Q: The target is the putative monooxygenase YcnE from Acetobacteraceae: MTEQPITVIATIRVRPDHEKAAIAAIHDCVKASRLEKTNISYQCHRDVSDPAVFVFVERWASPEALSEHETTPHFRAMADVFRTALAEPLHVRITREI

The starting nanobody, numbered sequentially along its chain, is: AVQLQASGGGFVQPGGSLRLSCAASGFLISEYTMGWFRQAPGKEREFVSYIRRIDSKTYYEDSVKGRFTISRDNSKNTVYLQMNSLRAEDTATYYCAASRLLRLTLDTVDYWGQGTQVTVSS

Predicted starting complex, target first:
Amino acid sequence: MTEQPITVIATIRVRPDHEKAAIAAIHDCVKASRLEKTNISYQCHRDVSDPAVFVFVERWASPEALSEHETTPHFRAMADVFRTALAEPLHVRITREI
Amino acid sequence: AVQLQASGGGFVQPGGSLRLSCAASGFLISEYTMGWFRQAPGKEREFVSYIRRIDSKTYYEDSVKGRFTISRDNSKNTVYLQMNSLRAEDTATYYCAASRLLRLTLDTVDYWGQGTQVTVSS
């Protein structure tokens, strides 16, 4: 049985001296995430007003798809970079259209 | 300030039961995957169980499956671990943990509790 898709909105604030590393990790993760069978879409956007802020907009086939994404080498590689690059813990909303 | 306060540990004989509680403050557990890890003396901290933030789906380490049950009460901002059929090898300090992700592993924990001691002995 297929589950309903979910939309993930994740927000990060990147430390000024870690921007280059964070952006590189984000690009690698976006590219690889789009290749996952259960990924519907995966984007990261920079806030137009606050250049330290980035927002991920992700769509996944199911909660299980997102859970598996969290185990991938590309996600873990980005998470490793974020341990030092983020100014604060990342914020995540996991949602469905109303 | 964020705090996870674990309680309910103690001494119990093999085959006995205990119920651990973990009360959270400073955040809503409904927004976090909540779970338990344990650490016996001289050993690494190991995964026990978690309950997912969105659908309350539960996951257990193989050695506790069928004996332990994780649950939560969002209205009390508290997560529980019911431990039945306890064995000597379950003796450890039990730590409550929280993560914003769906999966709870040592790498994904955002907040740790202080721990509560569980001792299973004759």

A: All structures here, and all verdicts on whether binding rises, falls or holds, are computed rather than measured.

Q: Would p.Arg53Gly hurt how this binder sticks to the target?

A: Yes, it's predicted to hurt. Arg53, in the binder's CDR2 loop, hydrogen-bonds to the backbone of target Val92 and rests against Ile94, both on a strand. Glycine has no side chain for either job, which may explain the loss, though the variant cannot be placed reliably on the target.

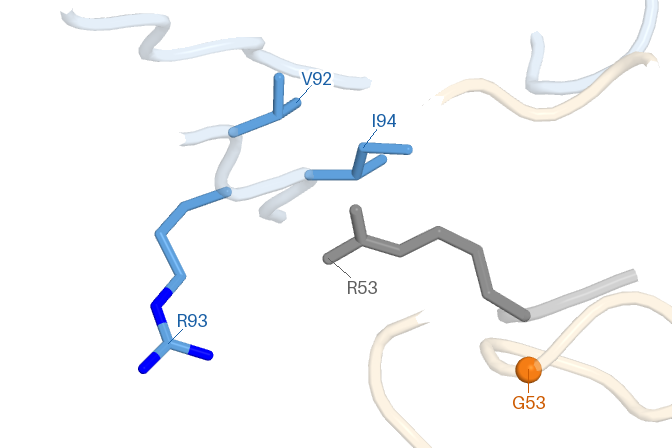
The p.Arg53Gly site near target Val92, Arg93 and Ile94, with old side chains in gray, new ones in orange and target residues in blue. Here and below, any dashes link polar atoms that lie close in one sampled model; the text counts only contacts that most of the models share.

Q: Does p.Arg100Trp retain, exceed or fall short of the binding of the running best?

A: It is predicted to retain it. Arg100 in CDR3 hydrogen-bonds to the backbone of target Leu90 and leans on His91. Tryptophan instead lies against target Phe75, Leu90 and Val92, while binder Tyr111 reaches target Pro89. The added nonpolar contact may simply offset what is lost. The starting design remains the running best.

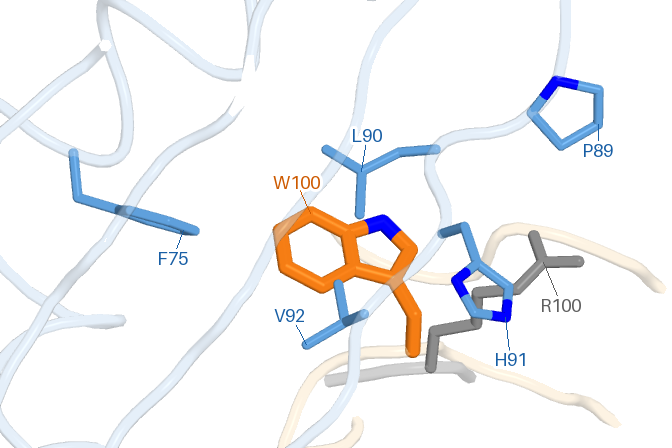
The p.Arg100Trp site with target Phe75 and Pro89 through Val92.

Q: Is p.Arg52Leu/p.Arg103Leu neutral as far as binding goes?

A: No, it's predicted to be very detrimental. Binder Arg52 forms a salt bridge with target Glu64, and binder Arg103 hydrogen-bonds to Ser67 and Glu70 and touches Thr71 on the target's helical surface. No dependable pose emerges for the variant. Leucine plausibly suits these polar partners poorly, but neither substitution can be blamed alone.

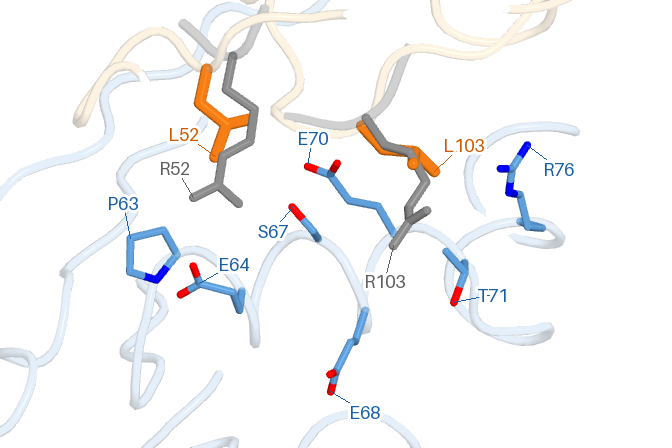
The p.Arg52Leu/p.Arg103Leu sites with target residues including Glu64, Ser67, Glu70 and Thr71.

Q: Is the p.Leu102Asn variant predicted to bind more strongly?

A: No, it is expected to bind far more weakly. Leu102 in CDR3 nestles among target Pro63, Leu66, Ser67 and Ile94, with its backbone hydrogen-bonded to Glu70. The variant's placement is uncertain, but a polar amide probably fits badly in this largely hydrophobic patch.

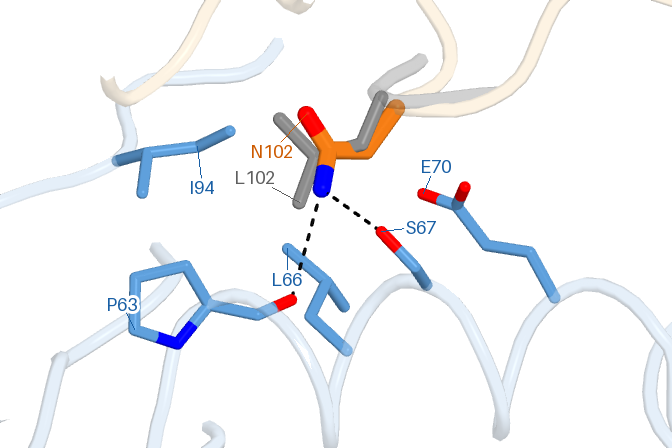
The p.Leu102Asn site with target Pro63, Leu66, Ser67, Glu70 and Ile94.

Q: Does p.Thr108Asp lose or gain affinity relative to the running best?

A: It gains predicted affinity and becomes the running best. Thr108 in CDR3 has no stable partner, whereas aspartate forms a salt bridge with target Arg76. However, binder Asp107 gives up its own bridge to Arg76, and binder Arg103 loses its hydrogen bonds to target Ser67, so the new bridge alone is an incomplete explanation.

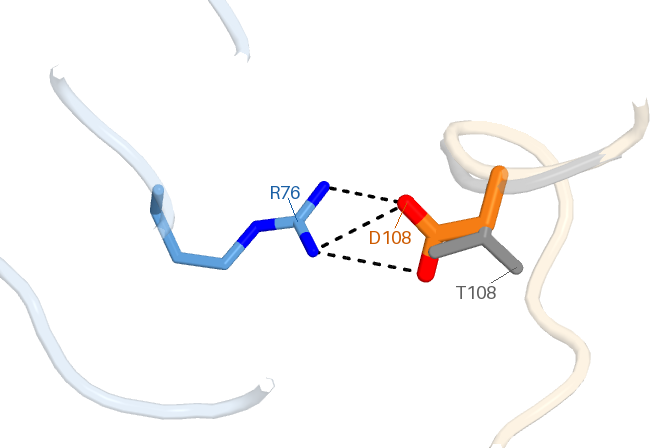
The p.Thr108Asp site with target Arg76.

Q: With Asp108 in place, assess whether p.Arg100Trp is likely to gain or lose affinity.

A: It is expected to lose affinity. Tryptophan again meets target Phe75, Leu90 and Val92 at the expense of the Leu90 hydrogen bond and His91 contact, and binder Leu102 adds contact with target Glu70. Here arginine already lies against Leu90, so tryptophan may have less to add.

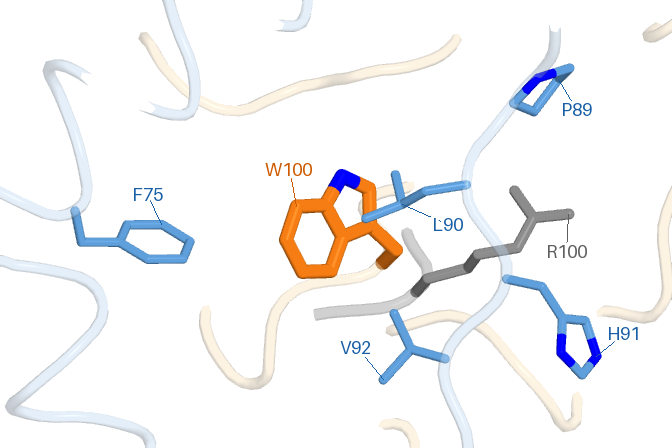
The p.Arg100Trp site with target Phe75, Pro89, Leu90, His91 and Val92.

Q: Would p.Arg100Ser hurt binding?

A: No, it's actually predicted to help. Serine sits against target Val92, replacing arginine's contacts with Leu90 and His91, and binder Arg103 regains a hydrogen bond to the backbone of target Ser67. A small side chain may let CDR3 settle more comfortably beside the strand. Ser100 joins Asp108 in the running best.

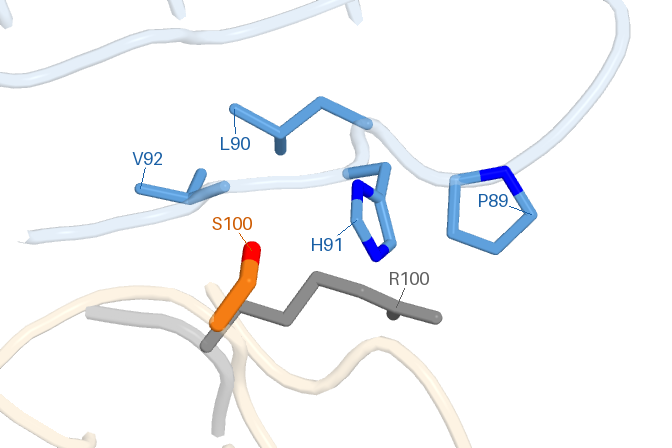
The p.Arg100Ser site with target Pro89 through Val92.

Q: Determine whether p.Ser56Gly retains, exceeds or falls short of the binding of the running best.

A: It retains it in the prediction. Neither serine nor glycine at this CDR2 position makes lasting contact with the target, which fits the lack of effect. The running best keeps Ser56.

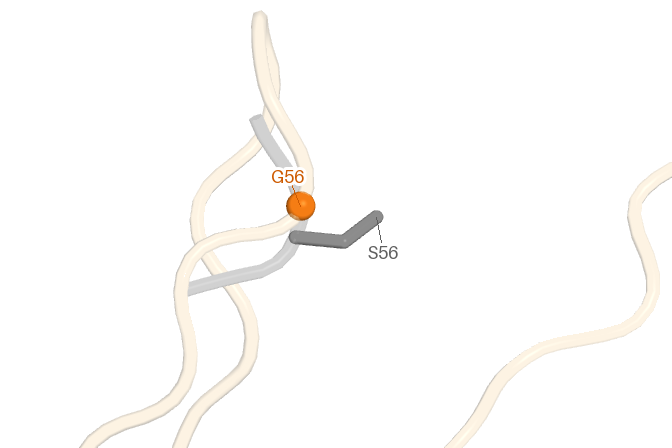
The p.Ser56Gly site, with no target residue near enough to draw.

Q: Is p.Asp110Met a neutral change for binding?

A: Yes, it's predicted to be neutral. Asp110 in CDR3 touches target Pro89, and methionine extends that contact to Leu90. Binder Ser100 gains a hydrogen bond to the Leu90 backbone, while binder Arg103 loses its bond to the backbone of target Ser67. These shifts may cancel, and Asp110 stays.

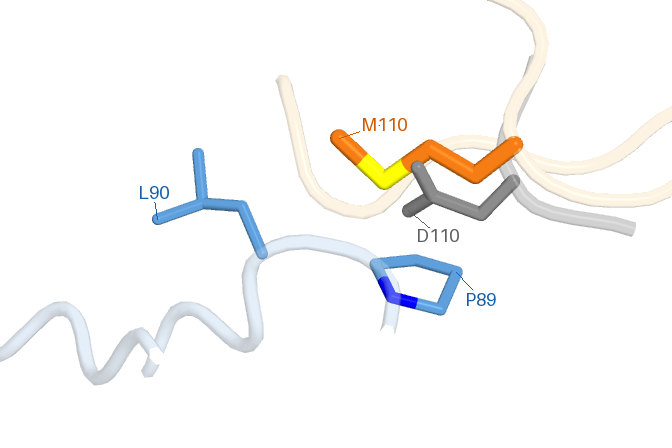
The p.Asp110Met site with target Pro89 and Leu90.

Q: Is p.Leu102Val/p.Tyr111Phe predicted to bind more strongly?

A: No, its modelled binding is weaker. Valine keeps contact with target Leu66, Ser67 and Glu70 but no longer reaches Pro63 or Ile94. Phenylalanine, also in CDR3, only grazes target Pro89, where tyrosine rests more fully. An underfilled hydrophobic patch is a plausible cause, though the two effects cannot be separated.

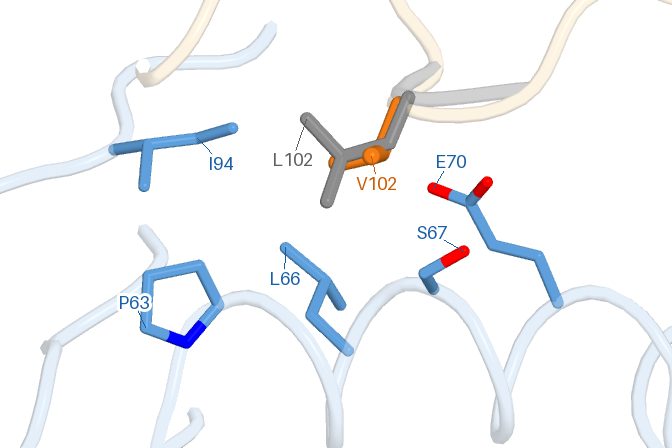
The p.Leu102Val site with target Pro63, Leu66, Ser67, Glu70 and Ile94.

Q: Tell me whether p.Asp108Gln loses or gains affinity.

A: Neither, by prediction. Glutamine gives up the salt bridge and merely brushes target Phe75, Arg76, Ala79 and Arg83. Binder Asp107 gains a backbone hydrogen bond to Arg83 but also approaches the like charge of target Asp80. The bridge therefore seems dispensable, although the running best keeps Asp108.

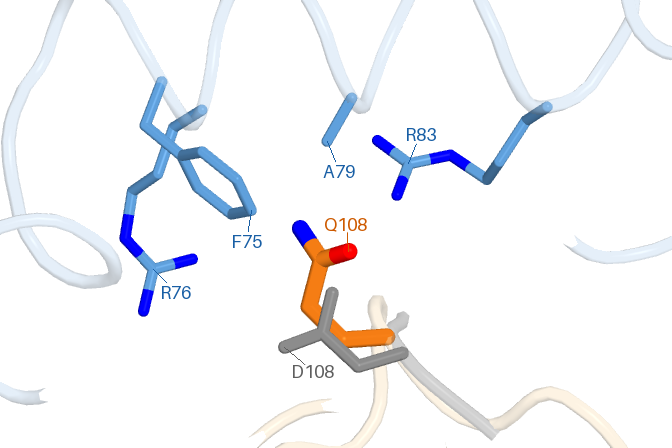
The p.Asp108Gln site with target Phe75, Arg76, Ala79 and Arg83.

Q: Assess whether p.Ser100Leu is likely to gain or lose affinity.

A: A loss is predicted. Leucine contacts target Leu90 rather than Val92. Binder Asp110 and Tyr111 both leave target Pro89, and binder Arg103 loses its hydrogen bond to the backbone of target Ser67. The extra bulk may disturb how the rest of CDR3 sits.

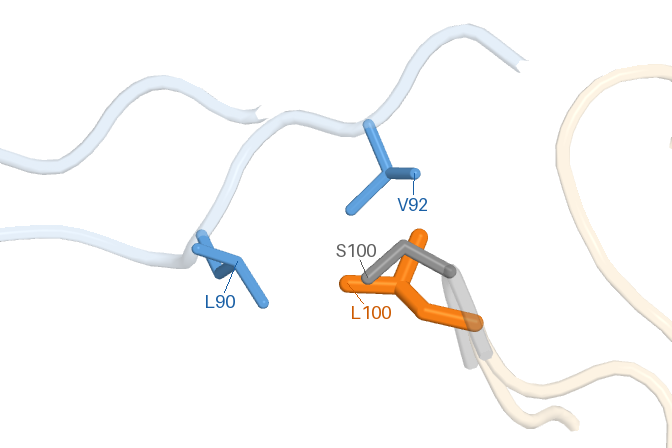
The p.Ser100Leu site with target Leu90 and Val92.

Q: Would p.Asp108Ser hurt how the binder sticks?

A: No, no real effect is expected. Serine has no persistent target contact, but binder Asp107 takes over the salt bridge to target Arg76, which may compensate. The same arrangement occurs with Thr108, so the contacts don't explain why threonine fares less well than aspartate while serine does not. Asp108 stays.

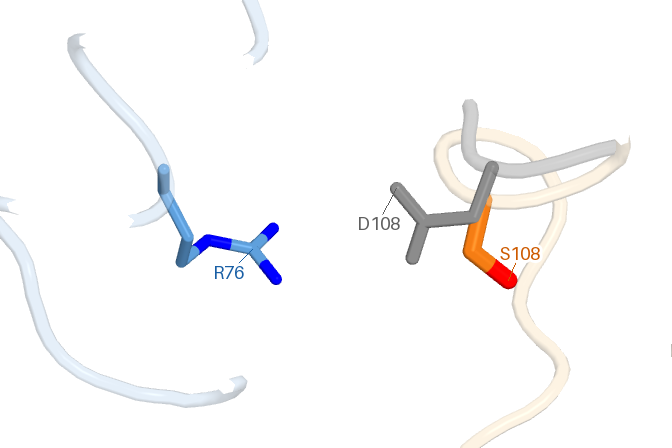
The p.Asp108Ser site with target Arg76.

Q: Does p.Leu28Thr/p.Ser99Thr retain, exceed or fall short of the binding of the running best?

A: It is predicted to exceed it, and both substitutions are carried forward. Neither position 28 in CDR1 nor 99 in CDR3 holds a steady contact with the target, before or after. Binder Asp107 gains a backbone hydrogen bond to target Arg83, while binder Arg103 loses its bond to the backbone of target Ser67. An indirect effect on loop shape is possible, but the contacts don't settle the cause or which substitution matters.

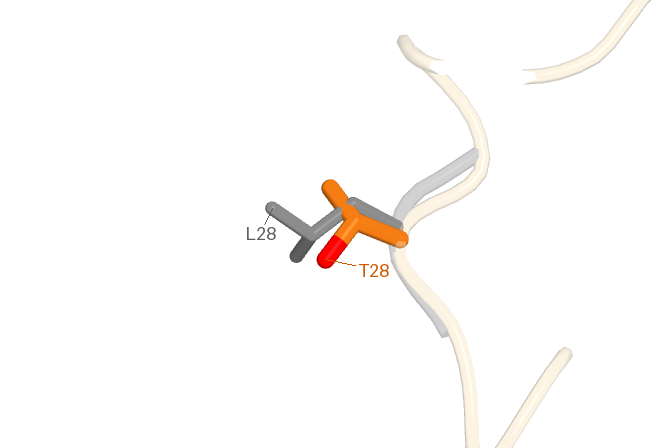
The p.Leu28Thr site, with no target residue close enough to show.

Q: Is p.Ser100Glu/p.Tyr111Ile neutral for binding?

A: No, it's computed to be detrimental. In the running best, Ser100 now hydrogen-bonds to the backbone of target Leu90 as well as touching Val92. Glutamate bonds to the Val92 backbone instead and lies against His91 and Val92. Binder positions 110 and 111 both lose contact with target Pro89. Either the larger, charged residue or the missing aromatic ring could be responsible.

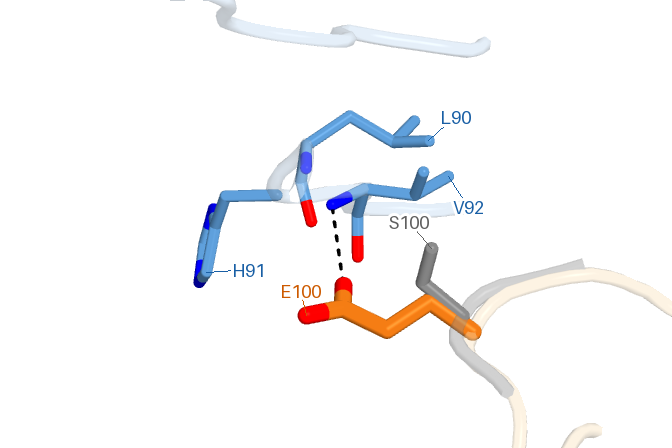
The p.Ser100Glu site with target Leu90, His91 and Val92.

Q: Is p.Ser100Asn/p.Leu104Pro predicted to bind more strongly?

A: No, its predicted binding is far weaker. Asparagine preserves serine's contacts with target Leu90 and Val92, and neither leucine nor proline at binder position 104 steadily engages the target, so contacts don't account for the drop. Proline restricts the backbone and might distort CDR3, but asparagine cannot be ruled out.

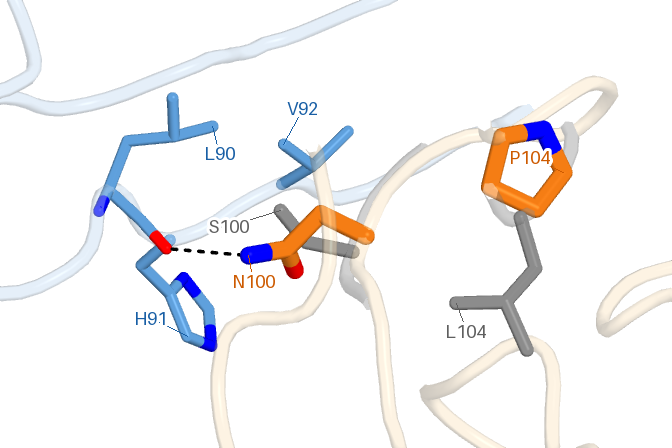
The p.Ser100Asn/p.Leu104Pro sites with target Leu90, His91 and Val92.

Q: Which design ranks best overall?

A: The one carrying p.Leu28Thr/p.Ser99Thr/p.Arg100Ser/p.Thr108Asp. It has a confidently modelled interface and ranks far above the start in predicted binding. Its sequence is: AVQLQASGGGFVQPGGSLRLSCAASGFTISEYTMGWFRQAPGKEREFVSYIRRIDSKTYYEDSVKGRFTISRDNSKNTVYLQMNSLRAEDTATYYCAATSLLRLTLDDVDYWGQGTQVTVSS

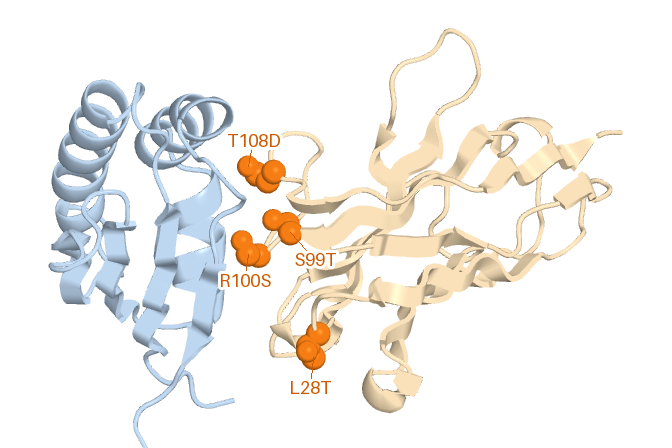
The whole final complex, with the target pale blue, the binder pale orange and side chains that differ from the start as orange spheres.

Q: What does this target want from a binder?

A: The predictions favor a hydrophobic center with polar contacts around it. Binder Leu102 spans target Pro63, Leu66 and Ile94, while binder Leu101 lies against target Glu70 and Phe75. Binder Arg53 supplies a long hydrogen-bond donor to the target's strand at Val92, and binder Arg52 and Arg103, changed only as a pair, engage the helical surface from Glu64 to Thr71. Binder Glu31 and Lys57 add salt bridges to target Arg93 and Glu64, respectively, and binder Ile54 adds nonpolar contact, though no variant tests these three or Leu101.

Elsewhere on the binder, the predictions favor a small serine at 100, threonines at 28 and 99 taken together, and aspartate, glutamine or serine at 108, where charge seems optional. Glycine at 56 and methionine at 110 are tolerated. They argue against removing the side chain at 53, a polar residue at 102 and bulk at 100. With less certainty, because these substitutions come in pairs, they also disfavor leucines at 52 and 103, shortening Leu102, replacing Tyr111 and placing proline at 104.